# Mutating a minibinder against a Deinococcus DNA binding domain protein

The target was the methylated-DNA-[protein]-cysteine S-methyltransferase DNA binding domain-containing protein from Deinococcus.

Target sequence: MRARPYPTSTYFVSTADGRLPAMSQPIAAPFRQQLLDLVARIPPGRVMTYGQLALLAGQPGAARQAGAVMHSLKDSDLPWQRVINAQGRVSTYKVGLGEVQEGLLRAEGIEFDDAGRCDLSRYQWWPDENAANIAQRLL

Starting minibinder sequence: DEELVELTLEAARRIARAKGFELSEEEKEELRRDIREVIEREGPEEGILSYILRYNETLPIVRRRQ

The two are predicted to dock like this:
């Protein structure tokens, strides 16, 4: 039975010494960056779903991973609140977080019903004609 | 708990910014105190949403200083 290495240092190693690149800690940079770019474009009063976001970022079916990225953005200036689940509901990840998200969305003019759902047919946003065309081809 | 206070403060900051106001550090500290009190009194599930909605409704009257 092998013990995992104990992490004692987190400094990034910059290497240009000609060894084969070690991708020991892959940064999900292409996927993550696509998610950030899409989220930054969502207008006030509109939303996207996690599945929609993951699809447009090139990884259909990665809604859970997209959600994890969104929750990591709560300390940023990005409009993370504008990404909700496929039922039109805010996150239930952590007590209080969904309430902040709903408060922000309602301040932007989004209406929620008694079940805590907003009408996606009314509020769901597609970034542009090209993004909508890509989604149609993947359906 | 302090994470929720900061997150609620950030929501208030975004609401204020959308209405053309930038909060000073002094104003942010005032809001932190208010948010802490509401969360302590009402709990996060009820207190946070009600605070944000009330802040949004009253801000143009209370904080419109030109």

Every structure here was predicted, and every binding outcome was computed from those models rather than measured.

## Step 1: L7→A and E10→N

The mutations L7→A and E10→N, both in helix 1, gave a better predicted binder than the starting design. Binder E10 had placed its negative charge near target D77. The neutral N10 instead hydrogen bonded to the backbone of target K74 and S76 and rested against D75. Binder A7 lost the leucine's packing on target K74, while binder R17 gained a salt bridge to target D77. Relief of charge repulsion may have helped, although neither mutation was tested alone. This design became the running best.

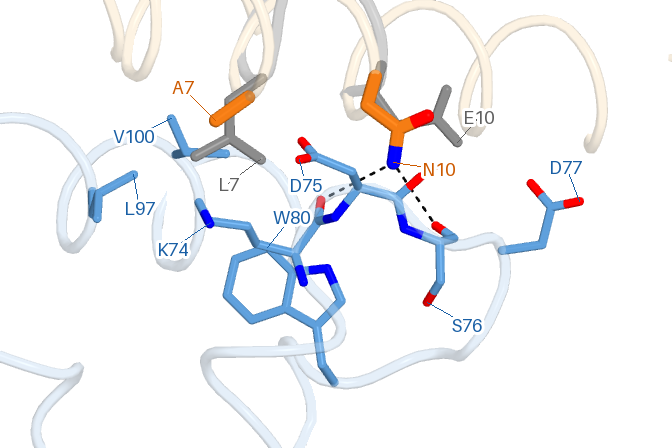
E10→N and L7→A near target K74, D75, S76 and D77, with old side chains in gray, new ones in orange and target residues in blue. Dashes in these pictures mark polar contacts in a single prediction; the discussion ignores those that don't recur across predictions.

## Step 2: T8→L and N10→Q

Together, T8→L and N10→Q were predicted to impair binding severely. In helix 1, L8 packed against target V100, which threonine had only grazed. Q10, however, lost the asparagine's hydrogen bonds to the backbone of target K74 and S76. Glutamine carries the same amide on a longer arm, which may have fitted this loop less well. Both mutations were discarded.

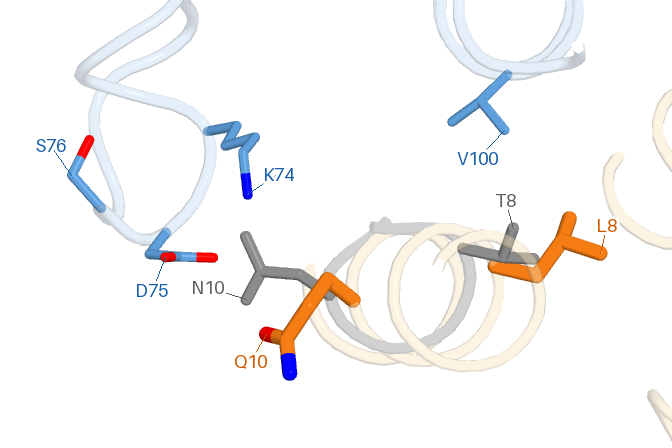
N10→Q and T8→L with target K74, D75, S76 and V100.

## Step 3: D1→Q, E3→V and R14→Q

The variant carrying D1→Q, E3→V and R14→Q was a poorer predicted binder than the running best. At the binder's N-terminal end, D1 had formed a salt bridge with target K94, and E3 with both K74 and K94. Neutral replacements gave up these pairings, a plausible cost beside the target's lysines. Further along helix 1, Q14 kept a hydrogen bond to target Q81 but no longer lay against D77. The variant was set aside.

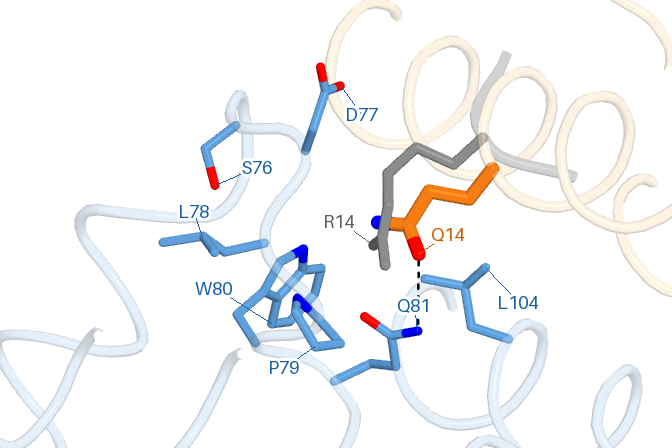
R14→Q beside the target loop from S76 to Q81.

## Step 4: D1→P and L49→H

Combining D1→P with L49→H was predicted to destabilize the complex greatly. Binder P1 could not maintain the salt bridge to target K94. In helix 3, L49 had lain against target E99 and E102, whereas H49 engaged target R106 through packing and a hydrogen bond. The new polar contact apparently did not repay the combined losses, and the running best stood.

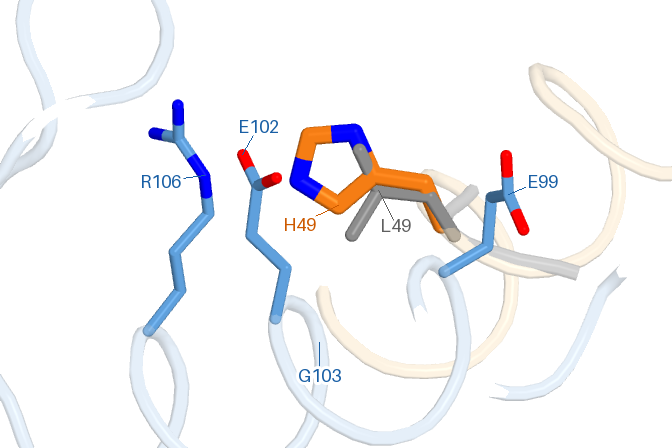
L49→H among target E99, E102, G103 and R106.

## Step 5: R13→Q, E45→K and L49→I

A poorer predicted binder resulted from R13→Q, E45→K and L49→I. Binder Q13 lost the salt bridge to target D77, and binder N10 lost its hydrogen bond to target K74. In helix 3, K45 removed a like-charge pairing with target E99 but left V95, while I49 retained the leucine's partners. The lost contacts may have outweighed any electrostatic relief. None of these mutations was kept.

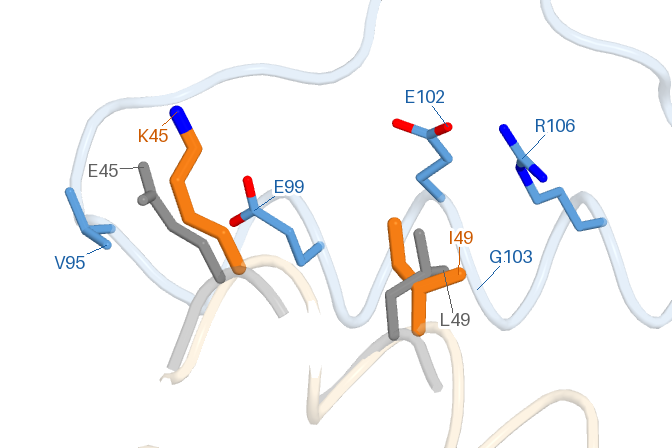
L49→I and E45→K with target V95, E99, E102 and R106.

## Step 6: F21→R and N56→A

With F21→R and N56→A, predicted binding was essentially unchanged. Binder position 21, in a loop, made no consistent target contact with either side chain. In helix 3, N56 had rested on target A107, which A56 only brushed. This suggested that the contact mattered little, unless the mutations offset each other. The running best was retained.

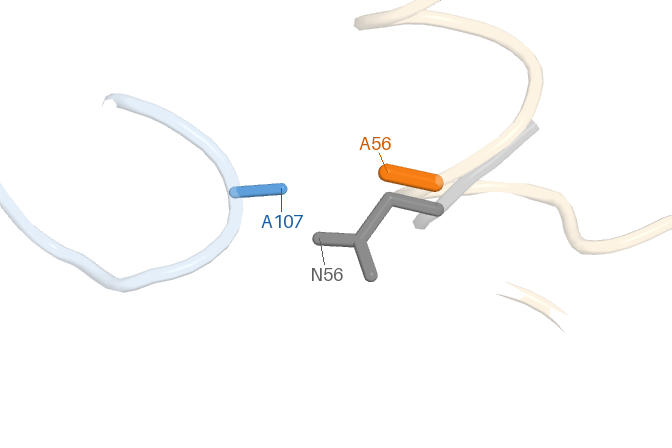
N56→A next to target A107.

## Step 7: R17→K and L49→E

The pair R17→K and L49→E was predicted to impair binding. In helix 1, K17 preserved the salt bridge to target D77. Binder E49 gained a salt bridge to target R106, but it left E99 and brought a negative charge close to E102. On a surface of mixed charge, attraction to one neighbor can come with repulsion from another, as may have happened here. The pair was dropped.

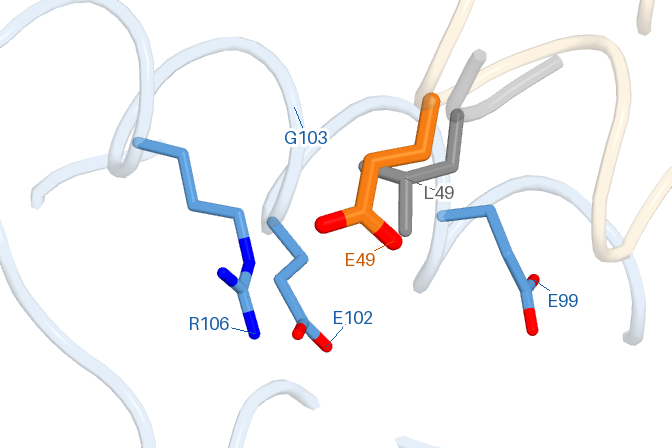
L49→E with target E99, E102, G103 and R106.

## Step 8: E3→W, P44→Y and N56→F

Introducing E3→W, P44→Y and N56→F made a much poorer predicted binder. The variant could not be placed reliably on the target, so its contacts were unknown. Previously, binder E3 had paired with target K74 and K94, loop residue P44 had touched target V95, and binder N56 had met target A107. Large aromatic rings may have been hard to accommodate at one or more of these sites. The running best stayed in place.

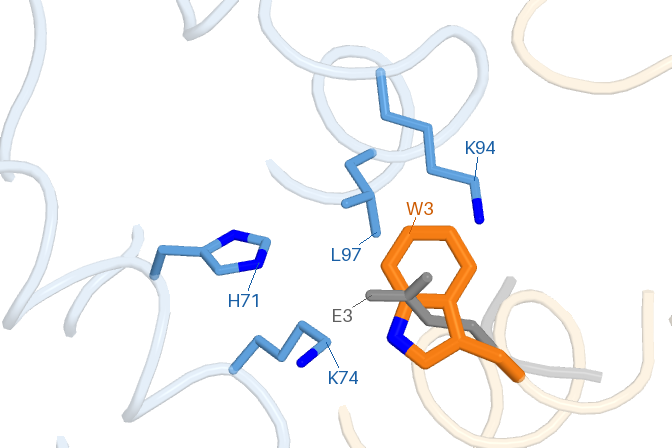
E3→W near target H71, K74, K94 and L97, with the variant laid onto the earlier design's pose.

## Step 9: T8→K and R14→F

T8→K and R14→F, both in helix 1, were predicted to destabilize the complex severely, and no dependable binding arrangement emerged. Lysine introduced a charge at a position that had bordered the target's hydrophobic V100. Phenylalanine could not supply the side-chain hydrogen bond that binder R14 had made to target Q81. Either mismatch could have contributed, and neither mutation was carried forward.

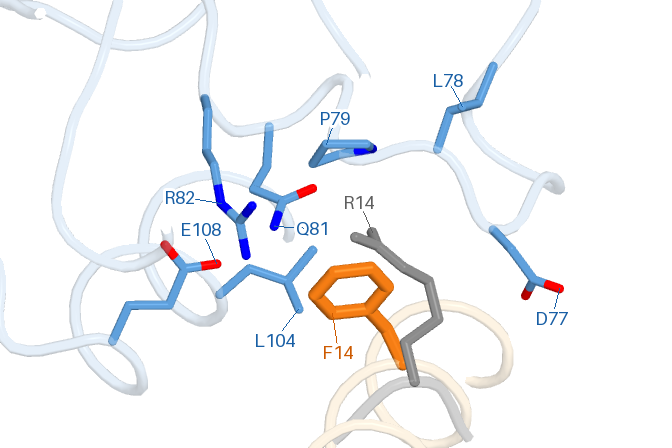
R14→F superimposed on the earlier design's pose, near target D77, Q81, R82 and L104.

## Step 10: A11→I and R14→K

The design with A11→I and R14→K was a far poorer predicted binder and was discarded. Its position on the target was uncertain. In the running best, the small A11 of helix 1 sat against target L104, where a branched isoleucine might not fit. Lysine kept the charge of binder R14 but lacked its broad guanidinium group, so crowding was only one possible explanation.

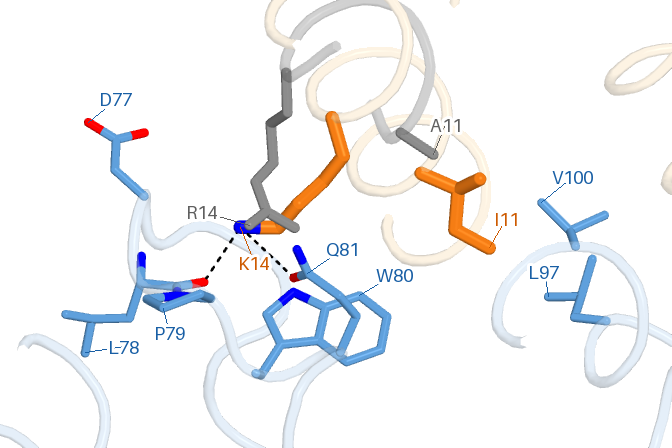
R14→K and A11→I with target D77, W80, Q81, L97 and V100.

## Step 11: T8→Y, R14→W and I52→Y

The mutations T8→Y, R14→W and I52→Y were predicted to impair binding greatly. No trustworthy model of the complex was obtained. Binder I52, in helix 3, had fitted against target V100 and G103, with binder T8 also near V100. Glycine allows a neighboring helix to approach closely, so added bulk might have forced the surfaces apart. The running best was unchanged.

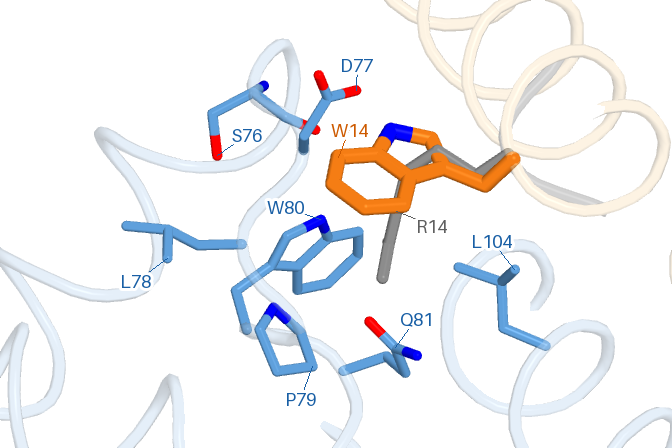
R14→W overlaid on the earlier design's pose, beside target D77, W80, Q81 and L104.

## Step 12: A7→L, I48→V and S50→R

The combination of A7→L, I48→V and S50→R was predicted to improve binding. Restoring binder L7 recovered its packing against target K74, although binder N10 lost its hydrogen bond to that residue's backbone. In helix 3, the smaller V48 kept target E99 and V100 as partners but left G96. Binder position 50 had no stable target contact before or after. These contacts did not clearly explain the gain. The design became the running best, carrying N10, V48 and R50 with the original L7.

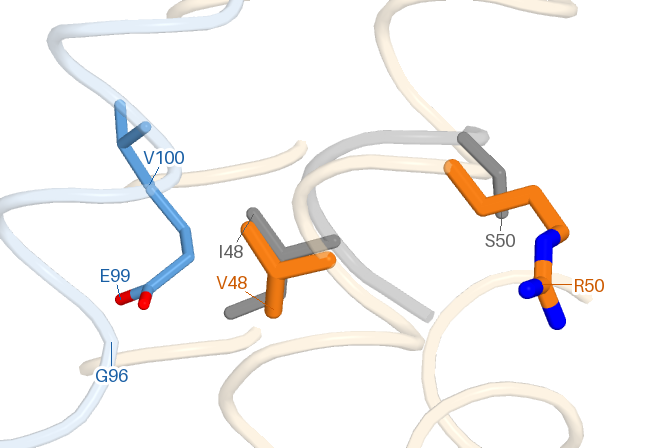
I48→V and S50→R with target G96, E99 and V100.

## Step 13: L7→K and L49→G

Against the new running best, L7→K with L49→G gave a much poorer predicted binder. The variant had no reliable placement. Binder K7 put a positive charge where leucine had packed on target K74, and binder G49 removed the side chain that had covered target E99 and E102. Glycine also tends to weaken helices, offering another possible cause. Both leucines were retained.

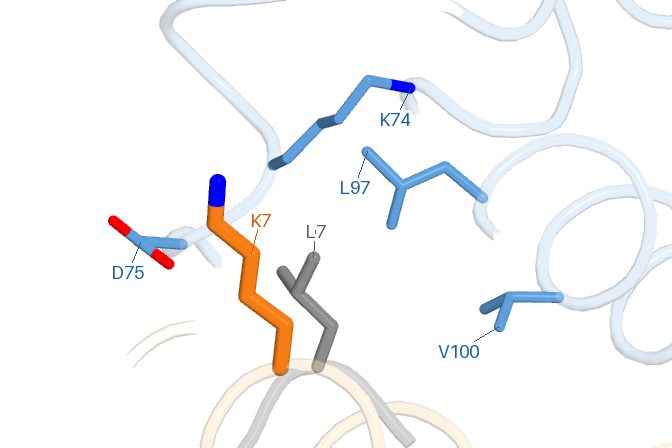
L7→K near target K74, D75, L97 and V100.

## Step 14: L4→Y, R14→K and E45→R

Taken together, L4→Y, R14→K and E45→R were predicted to destabilize the complex substantially. Binder Y4 reached target V95 as well as G96, binder K14 added hydrogen bonds to the backbone of target S76 and L78, and binder R45 removed the like charge beside target E99. Elsewhere, however, binder E3, N10 and P44 lost their respective interactions with target K74, S76 and V95. Local gains seemed to come at the expense of the wider fit, and the mutations were rejected.

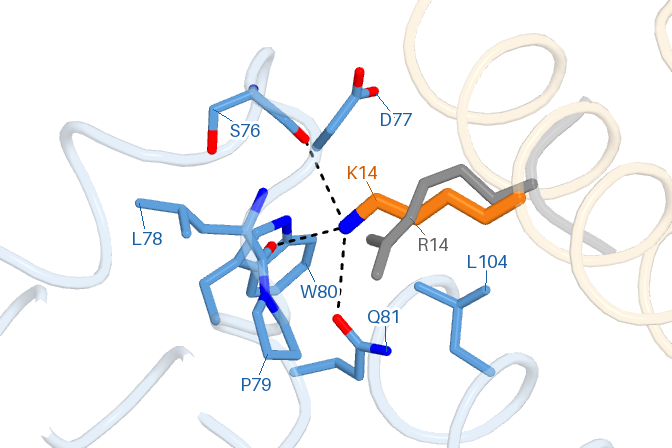
R14→K with target S76, D77, L78, Q81 and L104.

## Step 15: L4→I, E45→M and L49→V

A far poorer predicted binder came from L4→I, E45→M and L49→V. Binder I4 still met target G96. In helix 3, M45 and V49 both touched target E99, but they lost target V95 and E102, respectively. Binder P44 also left target V95, and binder I15 left target A107. Hydrophobic character alone was apparently insufficient without a matching shape. The running best stood.

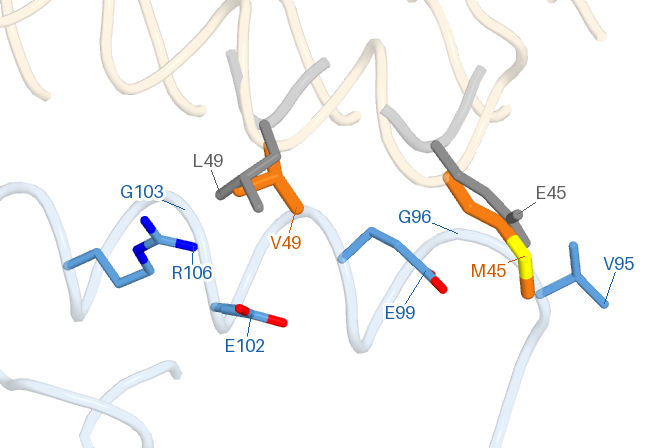
L49→V and E45→M with target V95, G96, E99 and E102.

## Step 16: R13→Y and L49→K

R13→Y and L49→K were predicted to impair binding sharply. Binder Y13 gave up the salt bridge to target D77, and its neighbors N10 and R14 also lost contacts with that loop. Binder K49 lay against target E99 but formed no salt bridge and no longer packed on E102. Looser contact along both binder helices may have explained the result. Neither mutation was adopted.

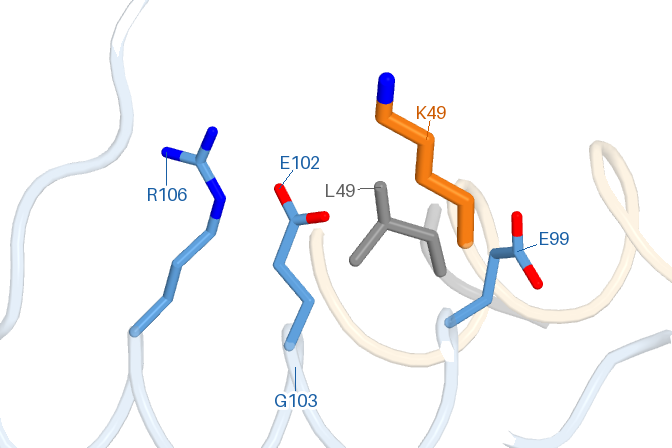
L49→K among target E99, E102, G103 and R106.

## Step 17: L4→M and L53→Y

Pairing L4→M with L53→Y produced a much poorer predicted binder. Binder M4 kept target G96 and added contact with K94. In helix 3, Y53 lost the leucine's packing against target R106, while in helix 1, N10 lost its hydrogen bond to target S76. Those losses may have counted for more than the added packing, and the variant was set aside.

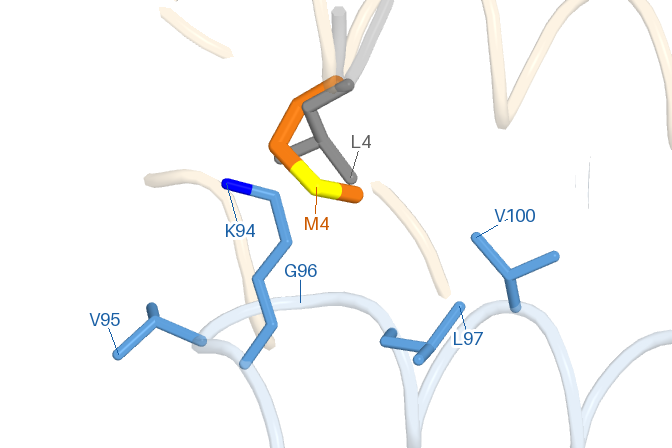
L4→M near target K94, V95, G96 and L97.

## Step 18: E45→N, V48→Y and N56→R

The helix 3 mutations E45→N, V48→Y and N56→R were predicted to destabilize the complex greatly. The binding geometry was too uncertain to assign contacts. Binder V48 had sat against target E99 and V100, where tyrosine may have been too large, but the changes facing target V95 and A107 could also have contributed. The running best was kept.

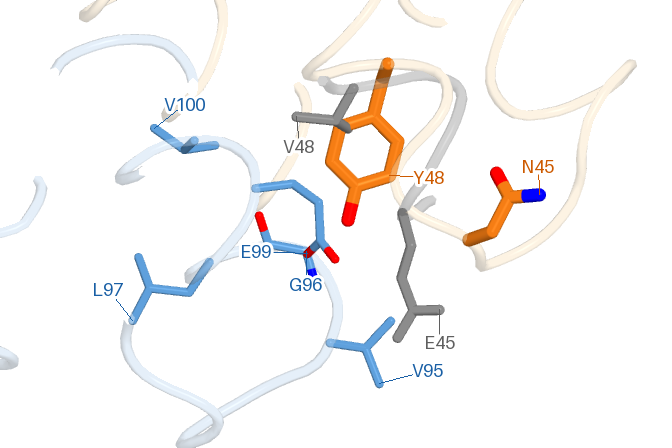
E45→N and V48→Y laid onto the earlier design's pose, near target V95, G96, E99 and V100.

## Step 19: L4→A and R14→H

With L4→A and R14→H, the design was a far poorer predicted binder. Binder A4 no longer reached target G96. Binder H14 stayed against target D77 and hydrogen bonded to the backbone of S76, but lost the bond to Q81. Shorter side chains may have anchored helix 1 less well, and both mutations were discarded.

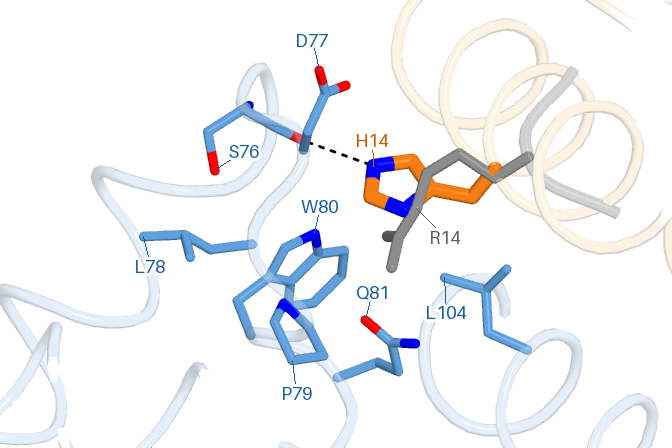
R14→H with target S76, D77, Q81 and L104.

## The design with E10→N, I48→V and S50→R

The overall best design came from step 12. It was a far better predicted binder than the start, and its interface was modelled with confidence.

Final sequence: DEELVELTLNAARRIARAKGFELSEEEKEELRRDIREVIEREGPEEGVLRYILRYNETLPIVRRRQ

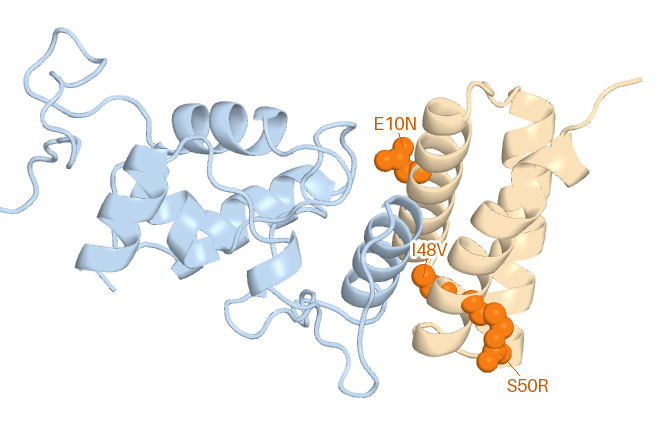
The whole final complex, with the target in pale blue, the binder in pale orange and side chains that differ from the start as orange spheres.

## What the predictions favored for this target

Because every step combined mutations, preferences at individual positions remained inferences. Along binder helix 1, the predictions favored an acidic E3 beside target K74 and K94, a short neutral amide at position 10 for the backbone of target S76, and basic residues at 13 and 17 for target D77. Arginine was preferred at binder position 14, where it touched target D77 and hydrogen bonded to Q81; every variant that replaced it fared worse.

Nonpolar side chains of modest size carried much of the remaining interface. In helix 1, L4 and L7 met target G96 and K74, while the binder's small A11 and neighboring I15 covered target L104. In helix 3, V48 and I52 fitted around target V100, and leucines at 49 and 53 lay against target E99, E102 and R106. Binder P44 and E45 covered target V95, and no variant replacing E45 improved predicted binding, despite its nearness to target E99.

The predictions disfavored designs that added bulk at binder positions 8, 11, 48 or 52, replaced L4 or L49, or gave up salt bridges to target K74, K94 and D77. They generally favored preserving the fit of both helices over gaining a contact at one site while losing others.